Editing a nanobody against a Woesebacteria RNA-binding protein

The starting design is a 115-residue nanobody that lays its CDR3 loop along a strand of the target, an RNA-binding protein from Candidatus Woesebacteria, and reaches across to the neighbouring helices. Every structure and effect described here comes from computational prediction rather than measurement.

Target sequence: MKELLEYIIAGILGKKDFKVSQEVEGNFIRLLLKVPPEDMGLVIGKGGTTIKAIRNLIRVRATLEKRGASVILQTD

Starting nanobody: QLQLVESGGGLVQAGGSMRLSCAASRNIPIDYWGWHRQAPGKQRELVAKISRYGTYYADSVKGRFTISRDNTKNTVYLQMNSLKVEDTAVYYCAAVTSRYEIRYWGQGTQVTVSS

Predicted starting complex, target first:
């Protein structure tokens, strides 16, 4: 799941200036996505449409792995 | 965009008590709050978390620390009792917004427990 999120974000931003880390909570994985502040709007998208699409793709992958997952955004 | 302002830190003797506060700069829905700490030479660790589903405490502070919140003031609190020298750290407030699930950090407040 972490690698899929990295692939998607690299594709959207056209660069690798971001970090993905994870926090494991039993069968649930919390992905922490840190992007530069200037890129946050691109990741979120108008009305949150982009981040919702990213989360839908991650959720599909999590379901195939029989796990729960979420994506948390960070600006720091 | 969202600023978190911690207050209440300082110097206290072992066995003493201290209350930390953290207020959000805007009145926006918060999914959950956390207090983290970072002692010198150590990684930042979660101390306490509060959400609509309940509270969590690290084993090292359970029974001594209490997290609470006031949603009308967009504020989270950490009551620290029976303080030990090993509780000495910079304490950071964290908040995760309900919309877009963005995590914000405070600047940190120093807590020093002297023997």
């Amino acid at each position: 799941m972490k690698e899929l999120l990295e692939y998607i974000i690299a594709g959207i931003l056209g660069k690798k200036d971001f970090k993905v880390s994870q926090e494991v909570e039993g069968n649930f994985i919390r992905l922490l996505l840190k992007v530069p502040p200037e890129d946050m709007g691109l990741v979120i998208g108008k009305g949150g449409t982009t981040i919702k699409a990213i989360r839908n793709l991650i959720r599909v992958r999590a379901t195939l792995e029989k796990r729960g997952a979420s994506v948390i955004l960070q600006t720091d | 965009q969202l600023q978190l302002v911690e207050s209440g830190g300082g110097l206290v003797q072992a066995g003493g008590s201290m209350r930390l506060s953290c207020a959000a700069s805007r009145n926006i829905p918060i999914d959950y709050w956390g207090w983290h700490r970072q002692a010198p030479g150590k990684q930042r660790e979660l101390v306490a978390k509060i959400s609509r589903y309940g509270t969590y405490y690290a084993d090292s502070v359970k029974g001594r620390f209490t997290i609470s919140r006031d949603n009308t003031k967009n504020t989270v609190y950490l009551q620290m009792n029976s303080l030990k020298v090993e509780d000495t750290a910079v304490y950071y407030c964290a908040a995760v917004t309900s919309r877009y699930e963005i995590r914000y950090w405070g600047q940190g407040t120093q807590v020093t427990v002297s023997s």

Numbering runs sequentially along each chain, not by an antibody scheme. The binder's Glu101 and Arg103 form backbone hydrogen bonds with the backbone of target Leu73, and Ile102 rests against that same leucine. Binder Val96 and Glu101 contact target Ile72. Binder Tyr100 lies against target Ile44, Gly47 and Gly48, and its backbone hydrogen bonds to target Arg55.

The first variant changes arginine 103 to glutamine, and predicted binding is reduced. The arginine forms a salt bridge with target Glu23, leans on Leu32 and hydrogen bonds to Gln74. With glutamine the binder cannot be placed reliably, so there are no new contacts to compare. The starting design remains the parent sequence, which is replaced only when a variant beats it.

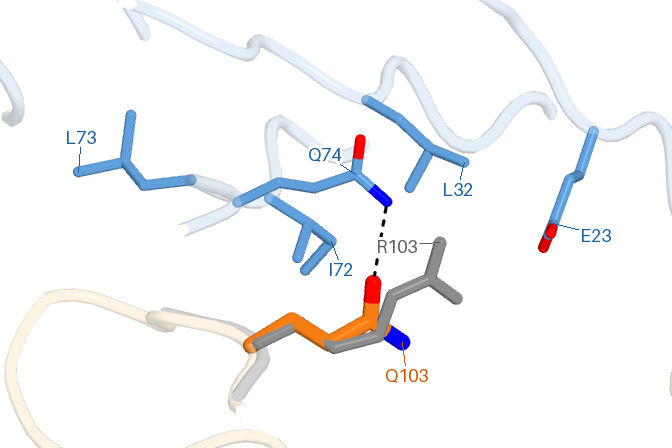
Arginine 103 to glutamine near target Glu23, Leu32 and Gln74, with the old side chain gray, the new one orange and target residues blue. Each close-up shows one of several predicted models, with close polar atoms joined by dashes; a bond that most other predictions lack is treated as absent in the text.

Changing glutamate 101 to tyrosine leaves predicted binding essentially unchanged. The side chain trades contact with target Ile72 for contact with Arg55, the backbone bond to Leu73 holds, and binder Tyr32 in CDR1 now meets target Arg30. The gains and losses may simply balance, and the edit is not kept.

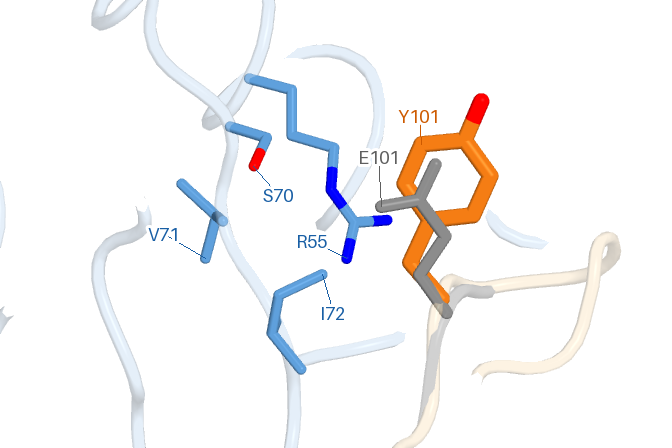
Glutamate 101 to tyrosine, with target Arg55, Val71 and Ile72.

Lysine 49 to threonine, together with arginine 103 to histidine, underperforms badly in silico. In the parent sequence, Lys49 in CDR2 only grazes target Glu25, while Arg103 sits within the interface. The variant has no dependable modelled arrangement. Position 103 is the likelier cause, but the edits are not separated.

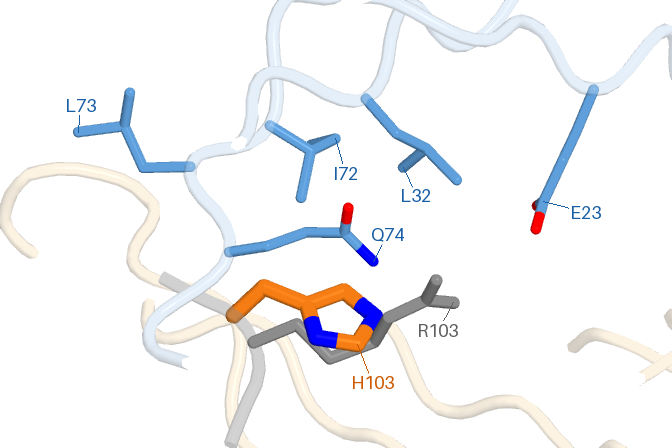
Arginine 103 to histidine, with target Glu23, Leu32 and Gln74.

With tyrosine 100 to threonine and glutamate 101 to methionine, predicted binding is sharply reduced. The original pair spans the target's Ile44 patch and its strand at Ile72 and Leu73. Threonine could cover much less surface than tyrosine, but the new complex is too uncertain to show what either edit does.

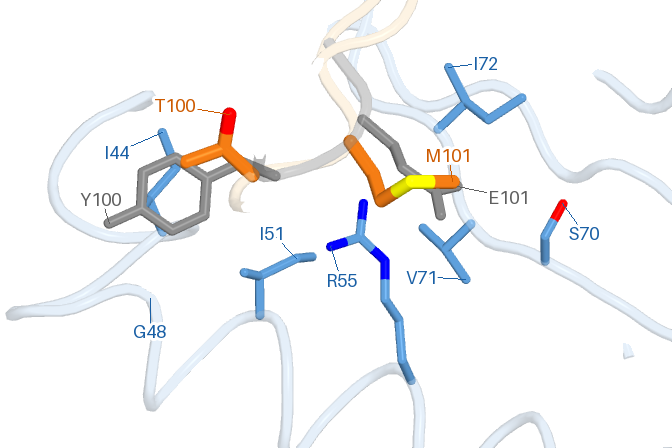
Tyrosine 100 to threonine and glutamate 101 to methionine, with target Ile44, Gly48, Arg55 and Ile72.

Arginine 103 to valine improves predicted binding. Valine gives up the contacts with target Glu23 and Leu32 and the hydrogen bond to Gln74, but it sits against Ile72 and Gln74 and keeps the backbone bond to Leu73. A compact, nonpolar, beta-branched residue favors an extended backbone, which may explain why it suits this strand where glutamine does not. Val103 enters the parent sequence.

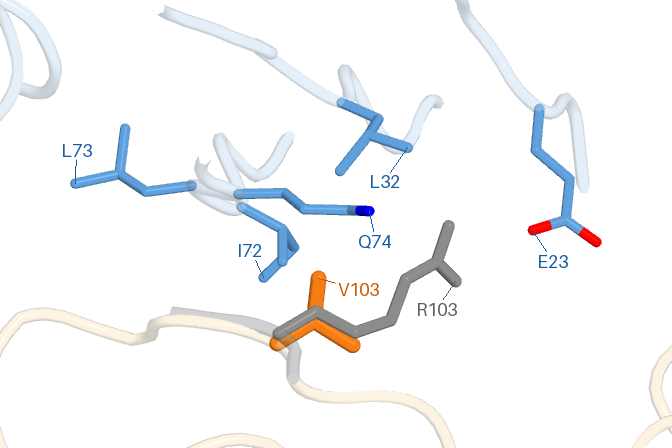
Arginine 103 to valine, with target Glu23, Ile72, Leu73 and Gln74.

Next, glutamate 101 to alanine underperforms the new parent sequence in silico. In this background, either residue's only steady contact is the backbone bond to target Leu73, so the contacts do not explain the loss. Alanine's weak preference for strands is one possibility.

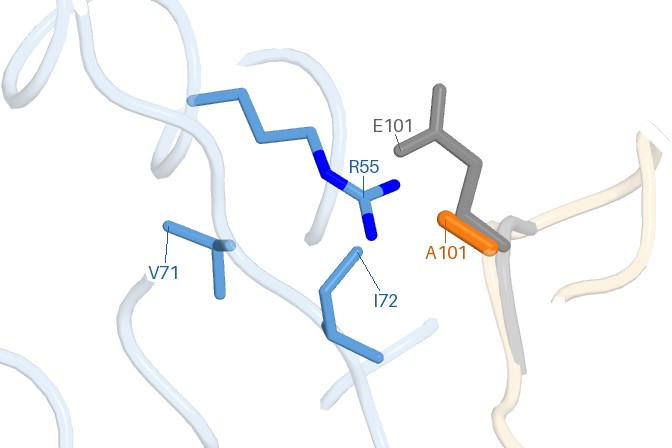
Glutamate 101 to alanine, with target Arg55, Val71 and Ile72.

Changing glutamate 101 to leucine gives improved predicted binding. Leucine keeps the backbone bond and adds packing against target Arg55 and Ile72, although binder Tyr100 loses touch with target Gly47. Arginine has a hydrocarbon stem beneath its charged tip, so it and isoleucine plausibly offer leucine a nonpolar surface. Leu101 is carried forward.

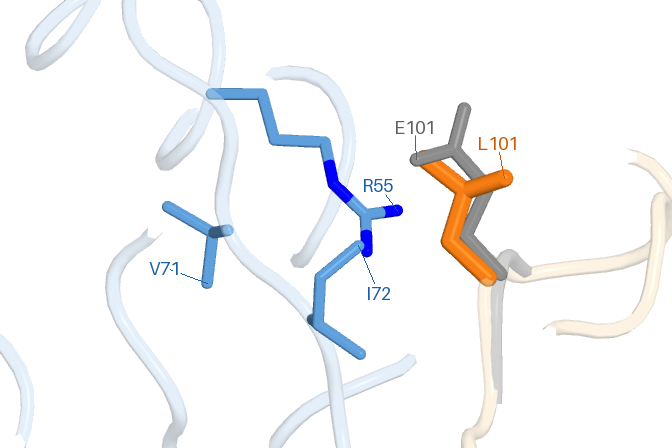
Glutamate 101 to leucine, with target Arg55, Val71 and Ile72.

A variant combining tyrosine 56 to leucine, tyrosine 100 to glutamate and valine 103 to leucine underperforms by a wide margin in silico. Position 56 in CDR2 loses its faint contact with target Glu25, position 100 leaves Ile44 and Gly48, and positions 101 and 103 both leave Ile72. The binder shifts, gaining contacts with target Thr75 and salt bridges from its Asp31 and Lys49 to target Arg30 and Glu23, respectively. Hydrogen bonds from binder Tyr32 to target Arg30 and from binder Trp105 to target Gln74 disappear. The new contacts apparently cannot make up for the old, though no single edit can be blamed.

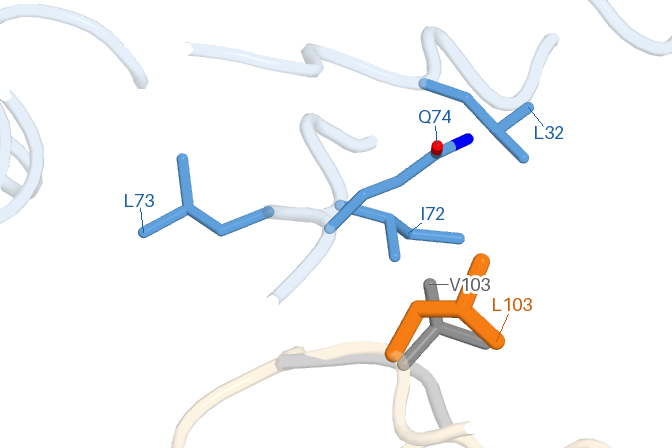
Valine 103 to leucine, with target Leu32, Ile72 and Gln74.

Aspartate 31 to lysine, tyrosine 53 to aspartate and tyrosine 104 to tryptophan together outperform the parent sequence in silico. Positions 31 in CDR1 and 53 in CDR2 have no consistent target contact before or after, and Trp104 in CDR3 gains only a light brush with target Thr75. These contacts offer little explanation. All three edits are kept.

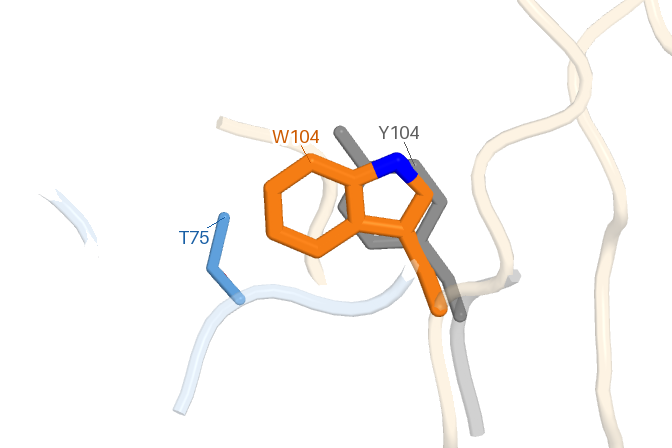
Tyrosine 104 to tryptophan, beside target Thr75.

Reverting leucine 101 to glutamate leaves predicted binding about the same. Glutamate loses target Ile72 but still lies against Arg55 and bonds to the Leu73 backbone. Leucine's earlier advantage therefore seems to depend on the surrounding sequence, perhaps because glutamate now reaches Arg55 too. The parent sequence keeps Leu101.

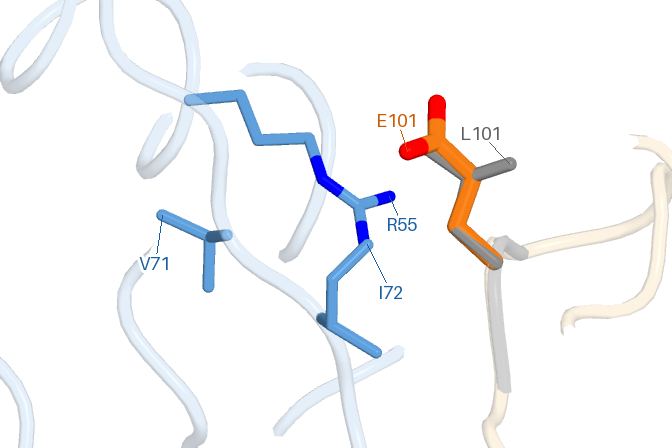
Leucine 101 to glutamate, with target Arg55, Val71 and Ile72.

When tyrosine 32 to glutamate is paired with valine 96 to isoleucine, predicted binding is improved. At position 32, a hydrogen bond to target Arg30 becomes a salt bridge, while position 96 stays against target Ile72 with a slightly larger nonpolar side chain. Charge pairing, fuller packing or both could be responsible. Both edits join the parent sequence.

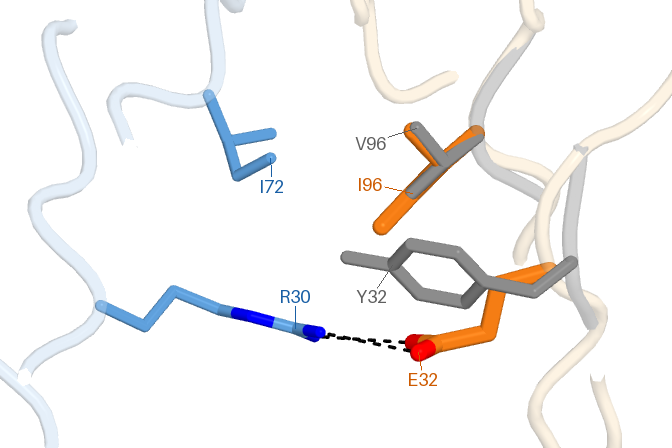
Tyrosine 32 to glutamate and valine 96 to isoleucine, with target Arg30 and Ile72.

Valine 103 to tryptophan reduces predicted binding. Tryptophan has the same target partners, Ile72, Leu73 and Gln74, and binder Tyr100 even regains target Gly47. No lost contact accounts for the result, but a bulky ring may fit along the strand less comfortably than valine.

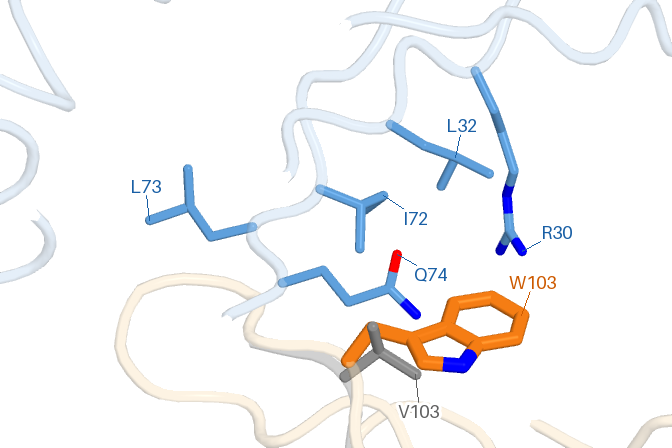
Valine 103 to tryptophan, with target Ile72, Leu73 and Gln74.

Changing leucine 101 to phenylalanine, isoleucine 102 to valine and valine 103 to threonine greatly reduces predicted binding. Positions 101 and 102 keep their partners. Thr103 leaves target Ile72 and adds hydrogen bonds to Gln74 and Thr75. Binder Tyr100 gains contact with target Gly47 and a hydrogen bond to Gly48, and binder Trp104 settles onto Thr75. Threonine is shaped like valine but polar, so lost nonpolar contact is a reasonable suspect, although the other edits may contribute.

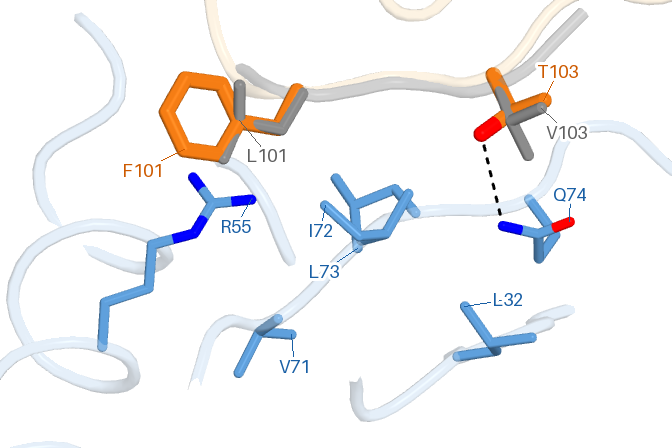
Leucine 101 to phenylalanine and valine 103 to threonine, with target Arg55, Ile72 and Gln74.

The variant with isoleucine 96 to leucine and tyrosine 100 to glutamate strongly underperforms in silico. Leu96 still touches target Ile72, but binder Leu101 no longer does. Glu100 keeps the backbone bond to target Arg55 and loses Ile44 and Gly48. A carboxylate is probably a poor match for that uncharged patch, though its effect is not isolated here.

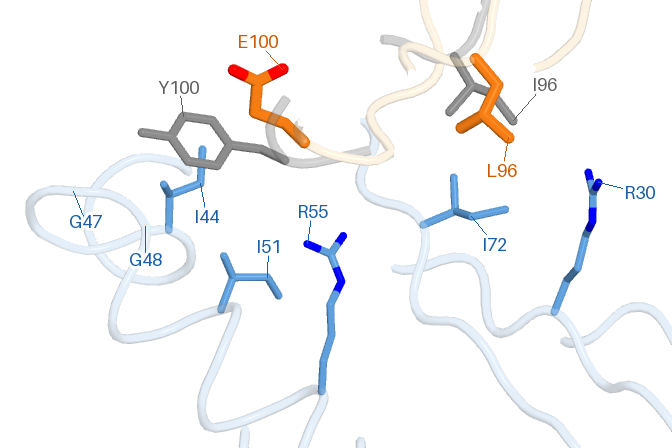
Isoleucine 96 to leucine and tyrosine 100 to glutamate, with target Ile44, Gly48, Arg55 and Ile72.

Tyrosine 100 to valine, on its own, leaves predicted binding much reduced. Valine retains target Ile44 and the backbone bond to Arg55 but does not reach Gly48. Being nonpolar is apparently not enough. Glycine leaves the target backbone exposed, and a broad, flat ring is likely better at covering it.

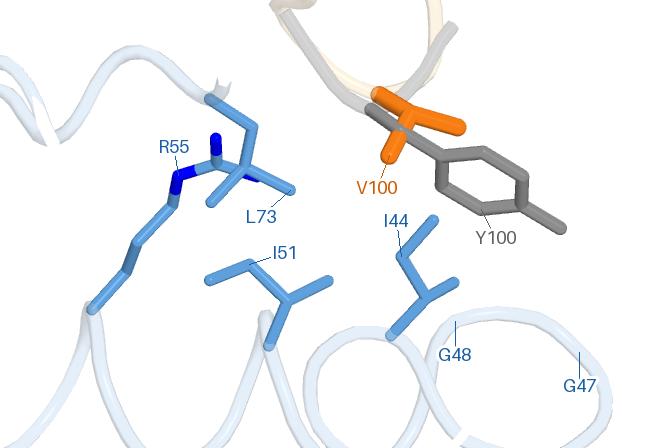
Tyrosine 100 to valine, with target Ile44, Gly47, Gly48 and Arg55.

With tyrosine 100 to arginine, the design underperforms in silico, though less severely than with valine. Again target Ile44 and Arg55 are retained and Gly48 is lost. Arginine's length and flat tip may partly stand in for the ring, but the contacts do not distinguish the two replacements.

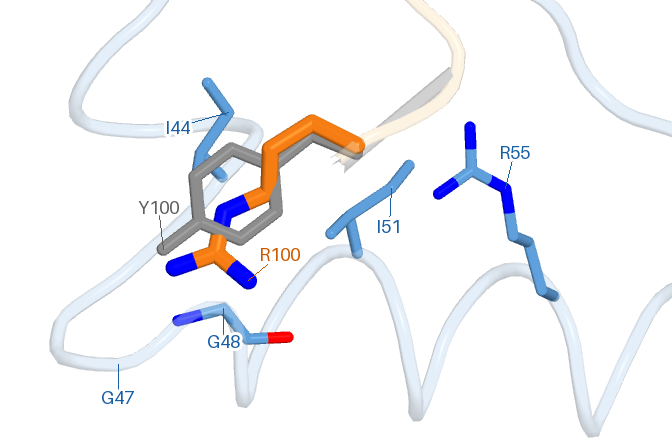
Tyrosine 100 to arginine, with target Ile44, Gly47, Gly48 and Arg55.

Glutamate 32 to serine plus valine 103 to glutamate brings a large reduction in predicted binding. Ser32 loses the salt bridge to target Arg30. Glu103 takes over that bridge and adds hydrogen bonds to Gln74 and Thr75, but leaves Ile72. Binder Tyr100 and Trp104 gain packing with target Gly47 and Thr75, respectively. Either edit could be costly, and once more extra polar contacts do not appear to compensate.

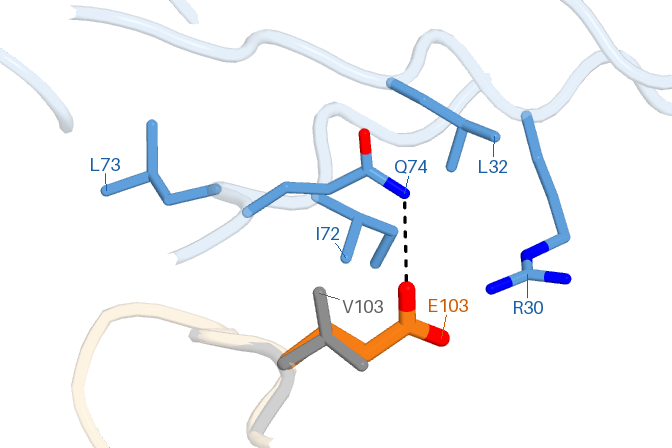
Valine 103 to glutamate, with target Arg30, Ile72 and Gln74.

The best design overall is the parent sequence carrying Lys31, Glu32, Asp53, Ile96, Leu101, Val103 and Trp104. It far outperforms the starting design in silico, and its interface is confidently predicted.

Final nanobody: QLQLVESGGGLVQAGGSMRLSCAASRNIPIKEWGWHRQAPGKQRELVAKISRDGTYYADSVKGRFTISRDNTKNTVYLQMNSLKVEDTAVYYCAAITSRYLIVWWGQGTQVTVSS

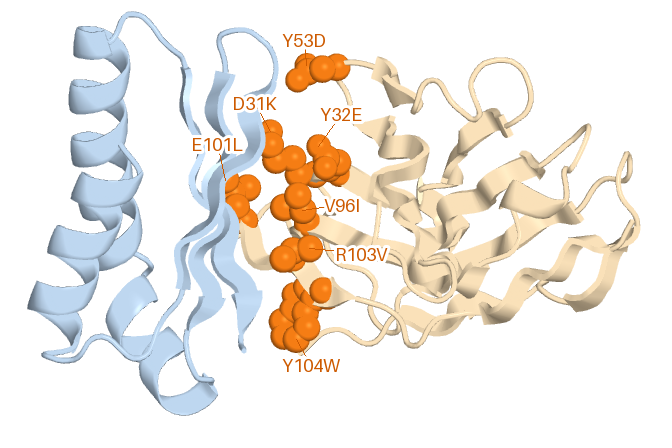
The whole final complex, with the target pale blue, the binder pale orange and side chains that differ from the start as orange spheres.

For this target, the predictions favor a CDR3 that pairs its backbone with target Leu73 through positions 101 and 103 and gathers nonpolar side chains around target Ile72. The clearest preferences are tyrosine at 100, covering target Ile44 and Gly48, and compact valine at 103. Position 101 is more tolerant: leucine does well, glutamate can match it, and alanine falls short. Binder Ile102 on target Leu73 and Ile96 on target Ile72 complete the packing, though neither is tested alone. Around this core, the favored design pairs binder Glu32 with target Arg30, Lys49 with target Glu25 and framework Trp105 with target Gln74, although Lys49 also sits near the like charge of Arg30.

The predictions argue against replacing the ring at 100 with a small or charged side chain, and against bulky or polar replacements for valine at 103. They also disfavor trading packing on target Ile72 for extra hydrogen bonds or salt bridges, since the combinations that make this trade all have much weaker predicted binding.